# Designing a minibinder against an archaeal hydroxymethylglutaryl-CoA reductase

A tyrosine on a helix near the start of the target chain offers a binder both a broad ring and a hydrogen-bonding hydroxyl. The target is hydroxymethylglutaryl-CoA reductase from a Candidatus Lokiarchaeota archaeon, possibly just one domain of it, and the binder is a helical protein of 94 residues. All structures and effects on binding described here come from computation rather than experiment.

Target sequence: MSYIPKYILKRMLPKDCVKSVEGGGIEIQMVNVISPITIDEVPDNLLDYVEVKLDGKDLPDETLNKIEISFEGEVYQLDNAKDALGKTIPVGGKLNLKVPDLGLAAGEEHEVEVTIKTNNPINIKVKRTIQ

Starting binder sequence: GESIEEIAYKFLSKYKDKFGESEDRDVLELIGITKYLKAKGYSEEEIRKNAYKLMRVVLKESGFFKSVEYIDKLLKNNPELAEEYKEDIEEALN

Computed backbone of the complex, before any changes:
Amino acid sequence: MSYIPKYILKRMLPKDCVKSVEGGGIEIQMVNVISPITIDEVPDNLLDYVEVKLDGKDLPDETLNKIEISFEGEVYQLDNAKDALGKTIPVGGKLNLKVPDLGLAAGEEHEVEVTIKTNNPINIKVKRTIQ
Amino acid sequence: GESIEEIAYKFLSKYKDKFGESEDRDVLELIGITKYLKAKGYSEEEIRKNAYKLMRVVLKESGFFKSVEYIDKLLKNNPELAEEYKEDIEEALN
């Protein structure tokens, strides 16, 4: 399983990258710091390839379906994820991941773990204080 | 003989579960390799001369990069990144 090296991860996900949103959700900003990424694949069964844990506990599919990913003013959810096909995230490009209804608040420290189960699986695990 | 890279990779393969739960995993691995090589009889000068090779082993072990050539280019084109890893090697030697 792949992991992101520390000095890249701290540039990609700085210590203040997690902010509270109204309703007890969070917004996580991630910066592409290595090379341009072109979206060339969005499978129909996308949730089979993604696991998200909050403090060691899996988020249910109902919560995963509410996640919004935004990039350059465009917003994607699972039902329109294929609209991202062909988009390129440049170096310095910012992705915002909004997860609603978690019951979380500013000042709390939480661990978020994302596993992407593709041919080269990637695990991202960070502990951050919600701003 | 066995190259310094082969020795470092075998160390990581043997002890990978020790490092796996930290966002500092690459740094902890680099520190561990450095201390292991010193215990195995490498001089500090030999370790310093091979710092980029040790960085390559740790970065390749992460599985995040597509190829060794990409890692080598990254380290050469990003001297501040490479310098951060060198500072961790120096701390482990002292």

That tyrosine, target Tyr7, starts out surrounded by binder Val27, Leu81, Glu84 and Tyr85, and forms a hydrogen bond with binder Asp88. Nearby, target Ile4, Pro5, Ile8 and Ile34 make a hydrophobic patch, while target Lys6, Lys10 and Arg11 supply positive charge. All mutations are in the binder, and each variant is made from and compared with the best design so far.

1. What happens on changing Arg25 to Ser and Leu59 to Val? Prediction: affinity is expected to fall sharply. Arg25 in helix 2 lies against target Tyr3, and Leu59 in helix 3 against target Pro5. Shorter side chains may leave both rings less covered, but the variant has no reliable bound structure to show this.

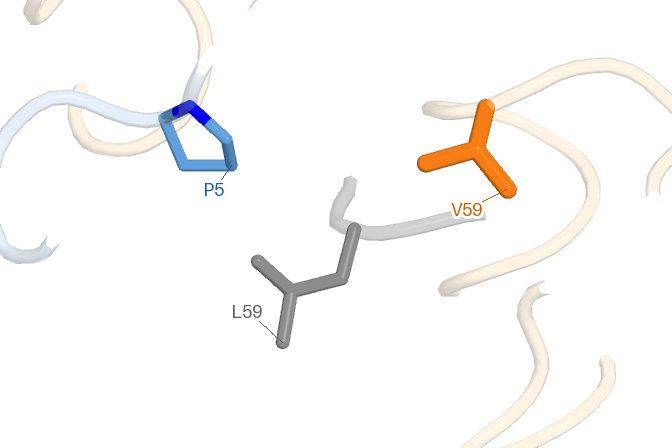
Leu59 to Val beside target Pro5, with the old side chain gray, the new one orange and the target blue. Dashes in these pictures mark polar contacts in a single prediction; some don't hold up in repeat predictions, and the text doesn't count them.

2. How does the binder respond to Asp24 to Leu with Asp26 to Ala? Prediction: it is modelled to bind much more weakly. Loop residue Asp24 forms a salt bridge with target Lys6, while Asp26 in helix 2 hydrogen-bonds to that lysine's backbone and fits against target Tyr3, Pro5 and Lys6. Nonpolar side chains cannot make these polar bonds, which may be why no convincing complex emerges.

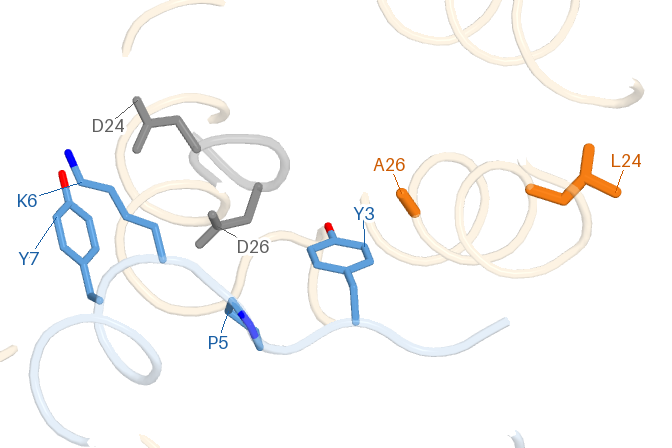
Asp26 to Ala and Asp24 to Leu, with target Tyr3, Pro5, Lys6 and Tyr7.

3. What about Asp26 to Ser with Leu81 to Gly? Prediction: the pair is computed to be strongly deleterious, and the binder's placement becomes uncertain. Serine may not reach the target Lys6 backbone as aspartate does. Glycine removes a side chain touching target Tyr7 and could also loosen helix 5.

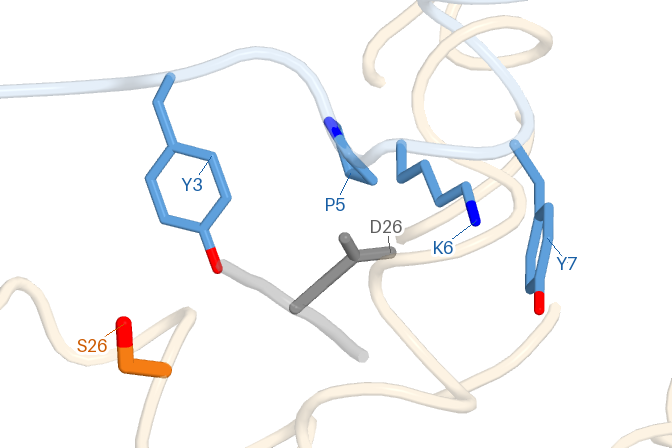
Asp26 to Ser near target Tyr3, Pro5, Lys6 and Tyr7.

4. What follows from Arg25 to Lys and Phe65 to Tyr? Prediction: modelled affinity drops steeply. Lysine keeps the charge of the arginine beside target Tyr3 but lacks its flat end group. Tyrosine adds a hydroxyl to a loop ring that meets target Ile8 and Ile34. Either small difference could matter, but the new contacts cannot be established.

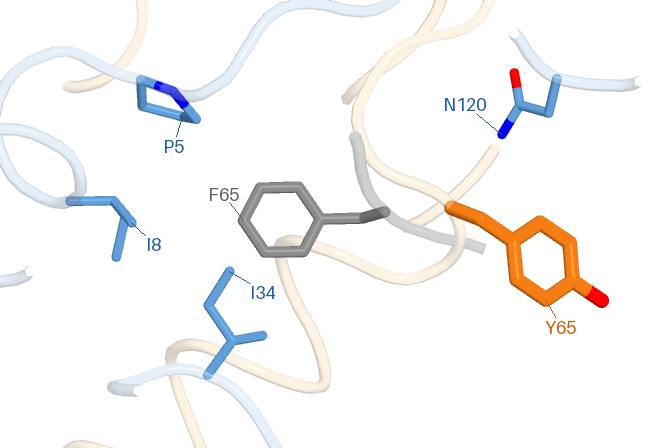
Phe65 to Tyr with target Pro5, Ile8, Ile34 and Asn120.

5. How does Asp26 to Met fare alongside Glu84 to Trp? Prediction: the variant is expected to bind far more weakly and has no dependable binding arrangement. Methionine cannot replace the aspartate's hydrogen bond to the target Lys6 backbone. In helix 5, tryptophan gives up the charge that pairs Glu84 with target Lys10 and Arg11.

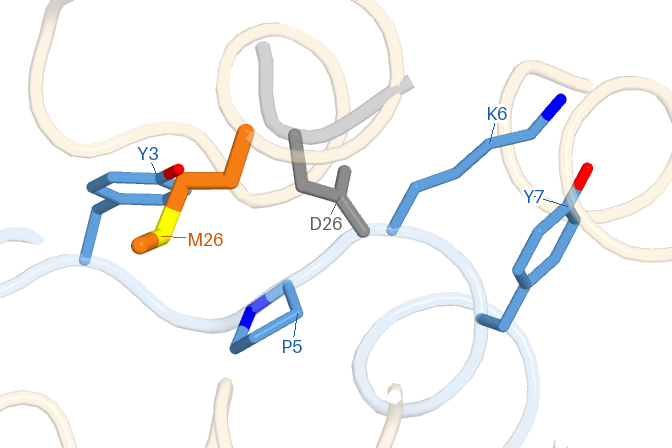
Asp26 to Met beside target Tyr3, Pro5, Lys6 and Tyr7.

6. And if Glu84 to Trp comes with Leu59 to Arg? Prediction: computed affinity falls a long way. Besides removing the acid facing target Lys10 and Arg11, this replaces the leucine on target Pro5 with a charged residue. A more positive binder plausibly suits this basic site poorly, though its position is too uncertain to inspect.

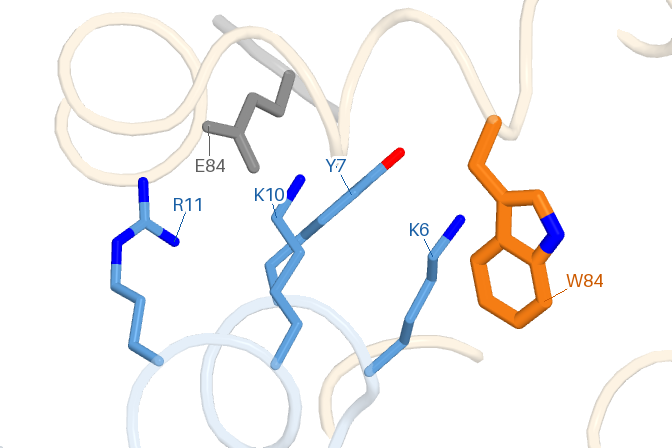
Glu84 to Trp with target Lys6, Tyr7, Lys10 and Arg11.

7. What is the effect of Tyr42 to Met and Val68 to Glu? Prediction: the variant is modelled to bind more tightly and becomes the best design so far, so both mutations are carried forward. Neither position 42, in a loop, nor position 68, in helix 4, touches the target consistently before or after. The contacts do not explain the gain, which might arise within the binder's own fold.

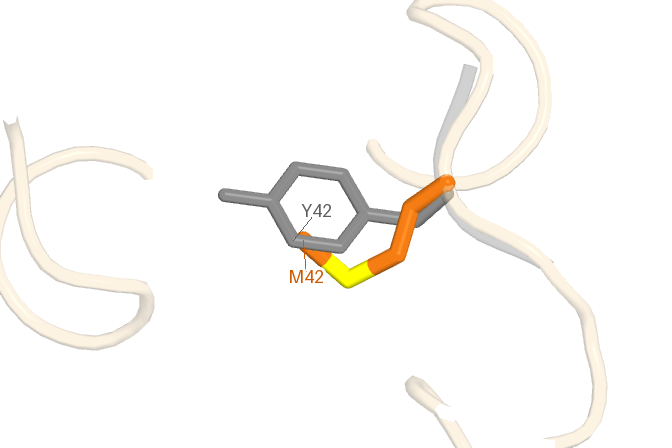
Tyr42 to Met, with no target residue close enough to draw.

8. Where do Phe64 to Ala and Glu84 to Arg lead? Prediction: expected affinity falls. Loop residue Phe64 covers target Ile4, Pro5 and Ile34, of which alanine reaches only Ile4. Arg84 still leans on target Tyr7 but loses the salt bridges to target Lys10 and Arg11. Binder Asp26 also loses its contacts with target Tyr3 and Lys6, suggesting that the disturbance spreads.

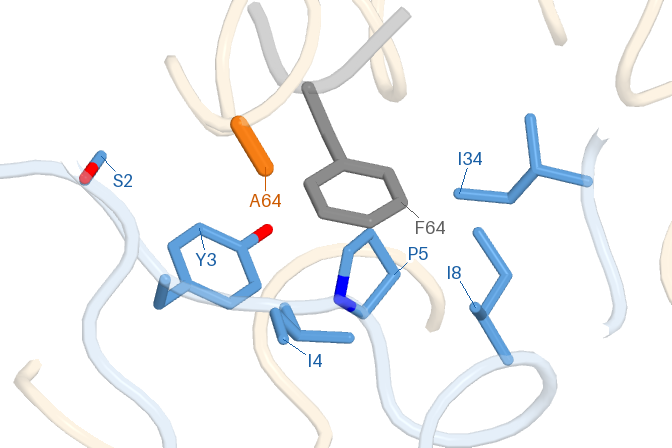
Phe64 to Ala near target Ile4, Pro5, Ile8 and Ile34.

9. What comes of Phe65 to Tyr with Glu80 to Tyr? Prediction: the binder is expected to bind much more weakly. Phe65, now resting on target Pro5, becomes a tyrosine that meets target Ile8 and Val33 and hydrogen-bonds to the latter's backbone. Position 80 in helix 5 goes from grazing target Arg11 to lying against target Pro14. The binder sits differently overall, so these new contacts probably belong to a poorer arrangement.

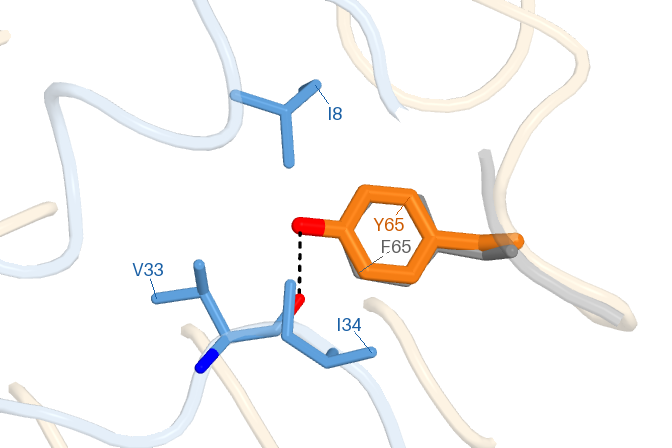
Phe65 to Tyr with target Ile8, Val33 and Ile34.

10. How do Arg25 to Trp and Val27 to Trp affect binding? Prediction: together they are computed to be highly deleterious, leaving no credible complex. Arg25 contacts target Tyr3, and Val27 nestles against target Lys6 and Tyr7. Bulky indole rings may crowd helix 2 away from this stretch.

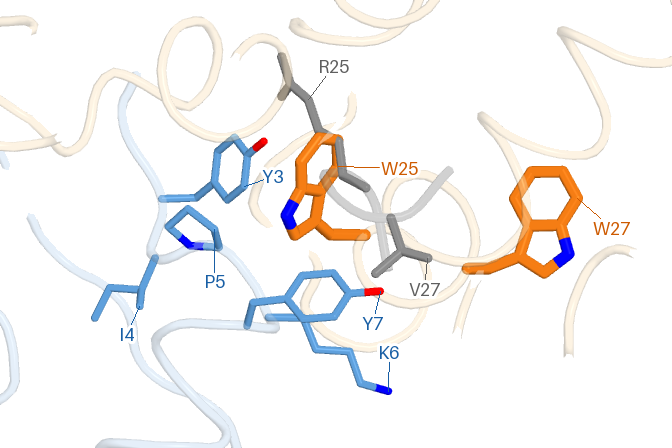
Arg25 to Trp and Val27 to Trp along target Tyr3 through Tyr7.

11. What results from Asp26 to Met plus Glu80 to Asp? Prediction: modelled affinity falls greatly, and the binder cannot be placed reliably. Asp26 hydrogen-bonds to target Tyr3 through its own backbone and to the target Lys6 backbone through its side chain, whereas Glu80 only brushes target Arg11. Losing Asp26 seems the likelier cause, but the pair does not isolate it.

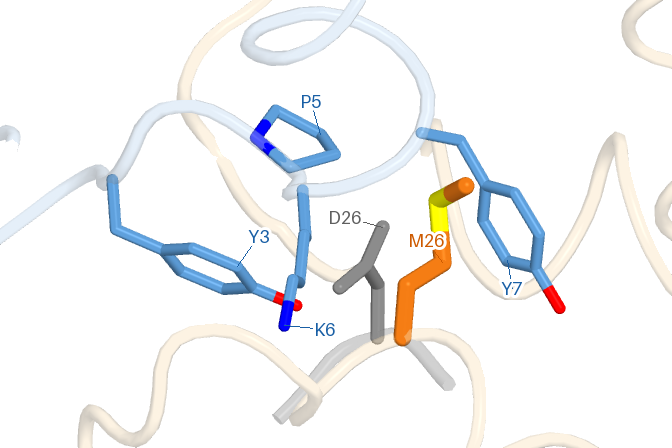
Asp26 to Met near target Tyr3, Pro5, Lys6 and Tyr7.

12. What happens with Ile71 to Ala and Leu74 to Phe? Prediction: computed affinity rises, and both helix 4 mutations join the best design so far. Position 71 has no lasting target contact in either form, and Phe74 meets target Ile8 as the leucine does. Binder Phe64 now reaches that isoleucine too, while binder Asp26 stops packing against target Lys6. The smaller alanine may make room for the new ring, allowing a snugger fit, but neither mutation can be credited alone.

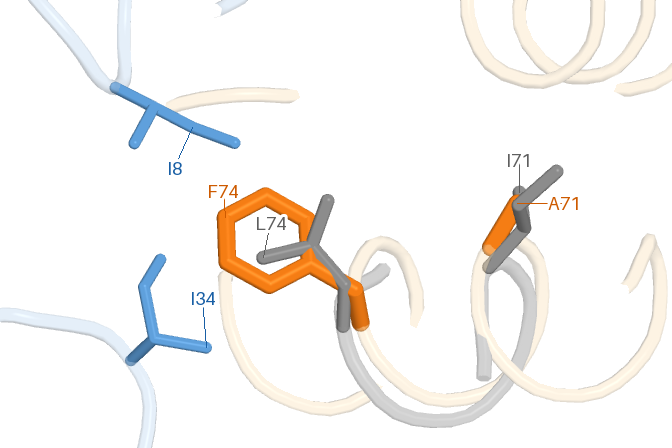
Leu74 to Phe and Ile71 to Ala, with target Ile8 and Ile34.

13. How does the design take Phe64 to Tyr and Leu81 to Lys? Prediction: it is expected to bind far more weakly, with no trustworthy bound structure. Phe64 now sits among target Ile4, Pro5, Ile8, Ile34 and Ile122, where a hydroxyl could be costly to bury. Leu81 touches target Tyr7 and Arg11, and that arginine might repel a lysine.

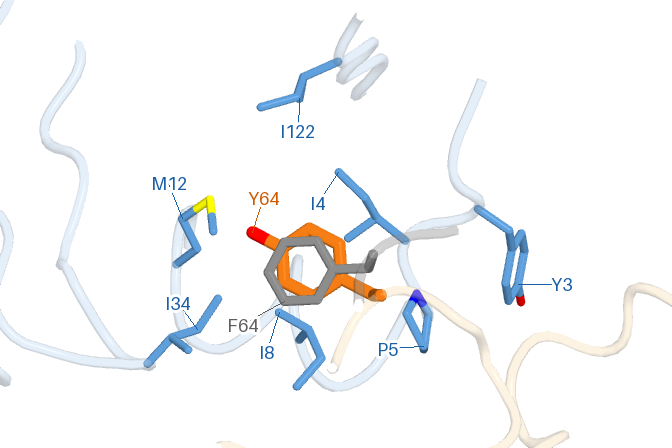
Phe64 to Tyr among target Ile4, Pro5, Ile8, Met12, Ile34 and Ile122.

14. What about Glu23 to Leu with Phe64 to Lys? Prediction: the combination is modelled as severely deleterious, and its contacts are unresolved. Loop residue Glu23 forms a salt bridge with target Arg128 and a hydrogen bond to the target Lys127 backbone, neither of which a leucine side chain can make. Lys64 would bring a charge into the hydrophobic patch.

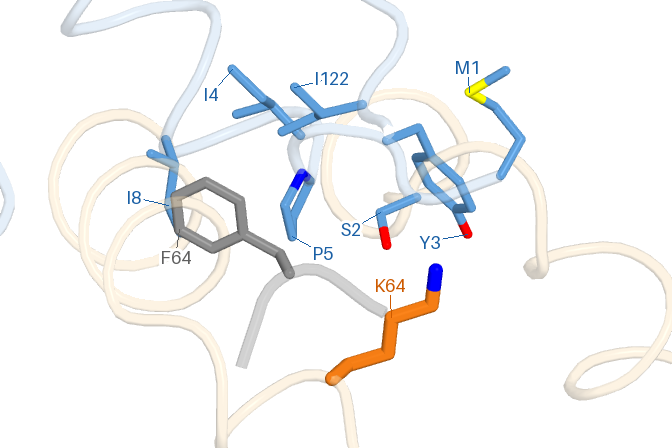
Phe64 to Lys near target Ile4, Pro5, Ile8 and Ile122.

15. What do Glu23 to Ser and Glu29 to Ile do? Prediction: expected affinity falls sharply. Position 23 trades target Lys127 and Arg128 for a hydrogen bond between its backbone and that of target Lys6. In helix 2, Ile29 loses the glutamate's hydrogen bond to target Tyr3. Binder Arg25 also leaves that tyrosine, while binder Glu21 moves onto it and gives up a salt bridge with target Lys125. The loop appears to lose its hold on the target's strand.

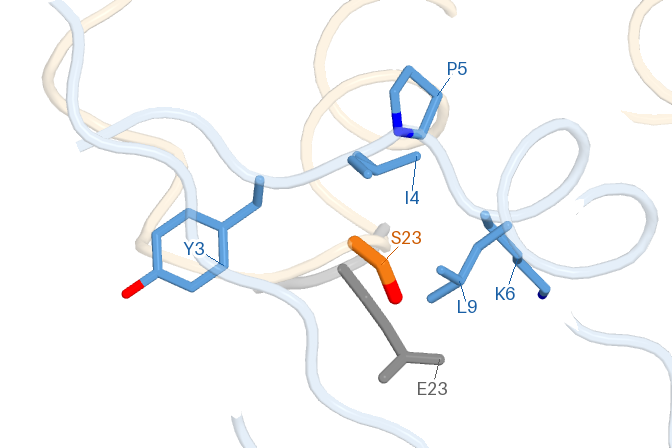
Glu23 to Ser with target Tyr3, Ile4, Pro5, Lys6 and Leu9.

16. How does Ser62 to Asn fare with Phe64 to Leu? Prediction: the variant is computed to bind much more weakly and finds no clear position on the target. Ser62 in helix 3 lies against target Tyr3 and Pro5, sharing a backbone hydrogen bond with that tyrosine. Asparagine may crowd this close approach, and leucine may fill the hydrophobic patch less fully.

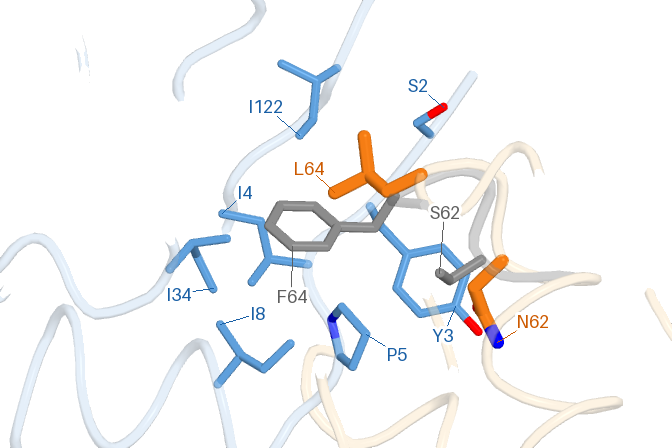
Phe64 to Leu and Ser62 to Asn near target Tyr3, Ile4, Pro5 and Ile8.

17. What follows from Asp24 to Gly and Phe64 to Gln? Prediction: modelled affinity drops heavily. Glycine removes the side chain that touches target Lys6 and pairs with its charge, while glutamine would put a polar amide among the target's isoleucines. Both are plausible costs, though no reliable complex is available to check them.

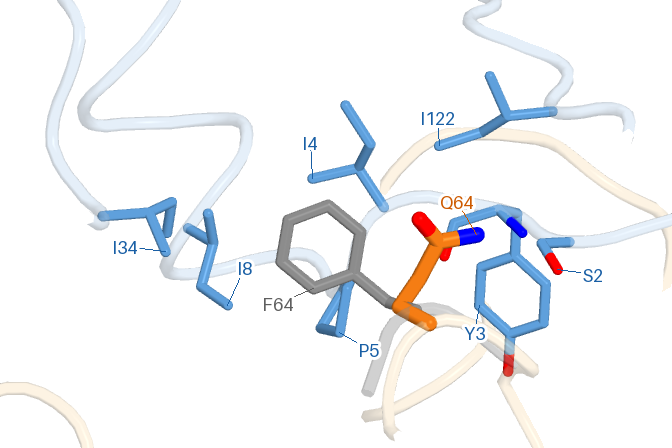
Phe64 to Gln with target Ile4, Pro5, Ile8, Ile34 and Ile122.

18. What is the effect of Arg25 to Asp with Phe65 to Met? Prediction: the pair is expected to be strongly deleterious, and the binding geometry is left in doubt. Aspartate offers target Tyr3 much less surface than arginine does. Methionine remains hydrophobic, but its flexible chain may not match the ring's fit against target Ile8.

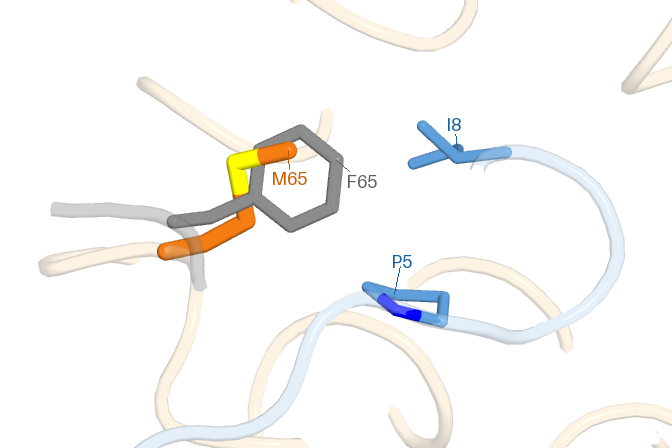
Phe65 to Met beside target Pro5 and Ile8.

19. Where do Phe64 to Leu and Tyr85 to Leu lead? Prediction: the variant is modelled to bind more weakly. Leu85 in helix 5 keeps the contact with target Tyr7, but Leu64 retains only target Pro5 from the hydrophobic patch. The binder shifts, bringing its Asp26 onto target Tyr7, while its Glu21 and Glu23 lose their salt bridges with target Lys125 and Arg128. The aromatic rings may help hold the whole interface in register.

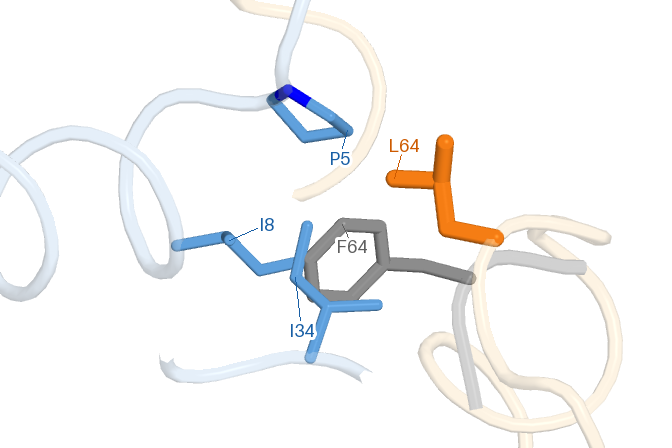
Phe64 to Leu with target Pro5, Ile8 and Ile34.

The best design overall is variant 12, which carries Tyr42 to Met, Val68 to Glu, Ile71 to Ala and Leu74 to Phe. It is predicted to bind much more tightly than the starting design, and its interface is modelled with confidence.

Final binder sequence: GESIEEIAYKFLSKYKDKFGESEDRDVLELIGITKYLKAKGMSEEEIRKNAYKLMRVVLKESGFFKSEEYADKFLKNNPELAEEYKEDIEEALN

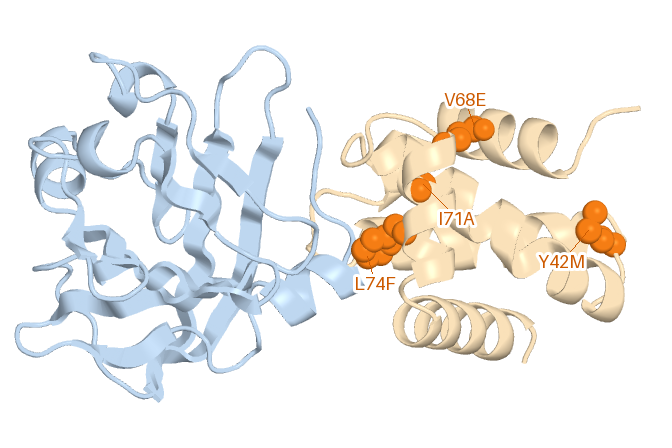
The final complex, with the target pale blue, the binder pale orange and the mutated side chains as orange spheres.

What does this target want from a binder? The predictions favor phenylalanines on its hydrophobic patch, with binder Phe64 at the center and Phe65 and Phe74 against target Ile8. Around target Tyr3 and Pro5, they favor keeping the binder's long Arg25, hydrogen-bonding Glu29, nonpolar Leu59 and small Ser62. Target Tyr7 stays enclosed by binder Val27, Leu81, Glu84 and Tyr85, with binder Asp88 as its polar partner.

The predictions also favor acids around this core: binder Asp24 and Asp26 for the side chain and backbone of target Lys6, binder Glu84 for target Lys10 and Arg11, and binder Glu21 and Glu23 for target Lys125 and Arg128. Because the mutations come in pairs, each individual preference is an inference. The predicted gains come from variants that leave this network largely intact, changing positions away from the interface and enlarging a hydrophobic contact. The changes to avoid are removing the paired acids, shrinking the phenylalanines or making them polar, crowding helix 2 with large rings, and adding positive charge opposite the target's lysines and arginines.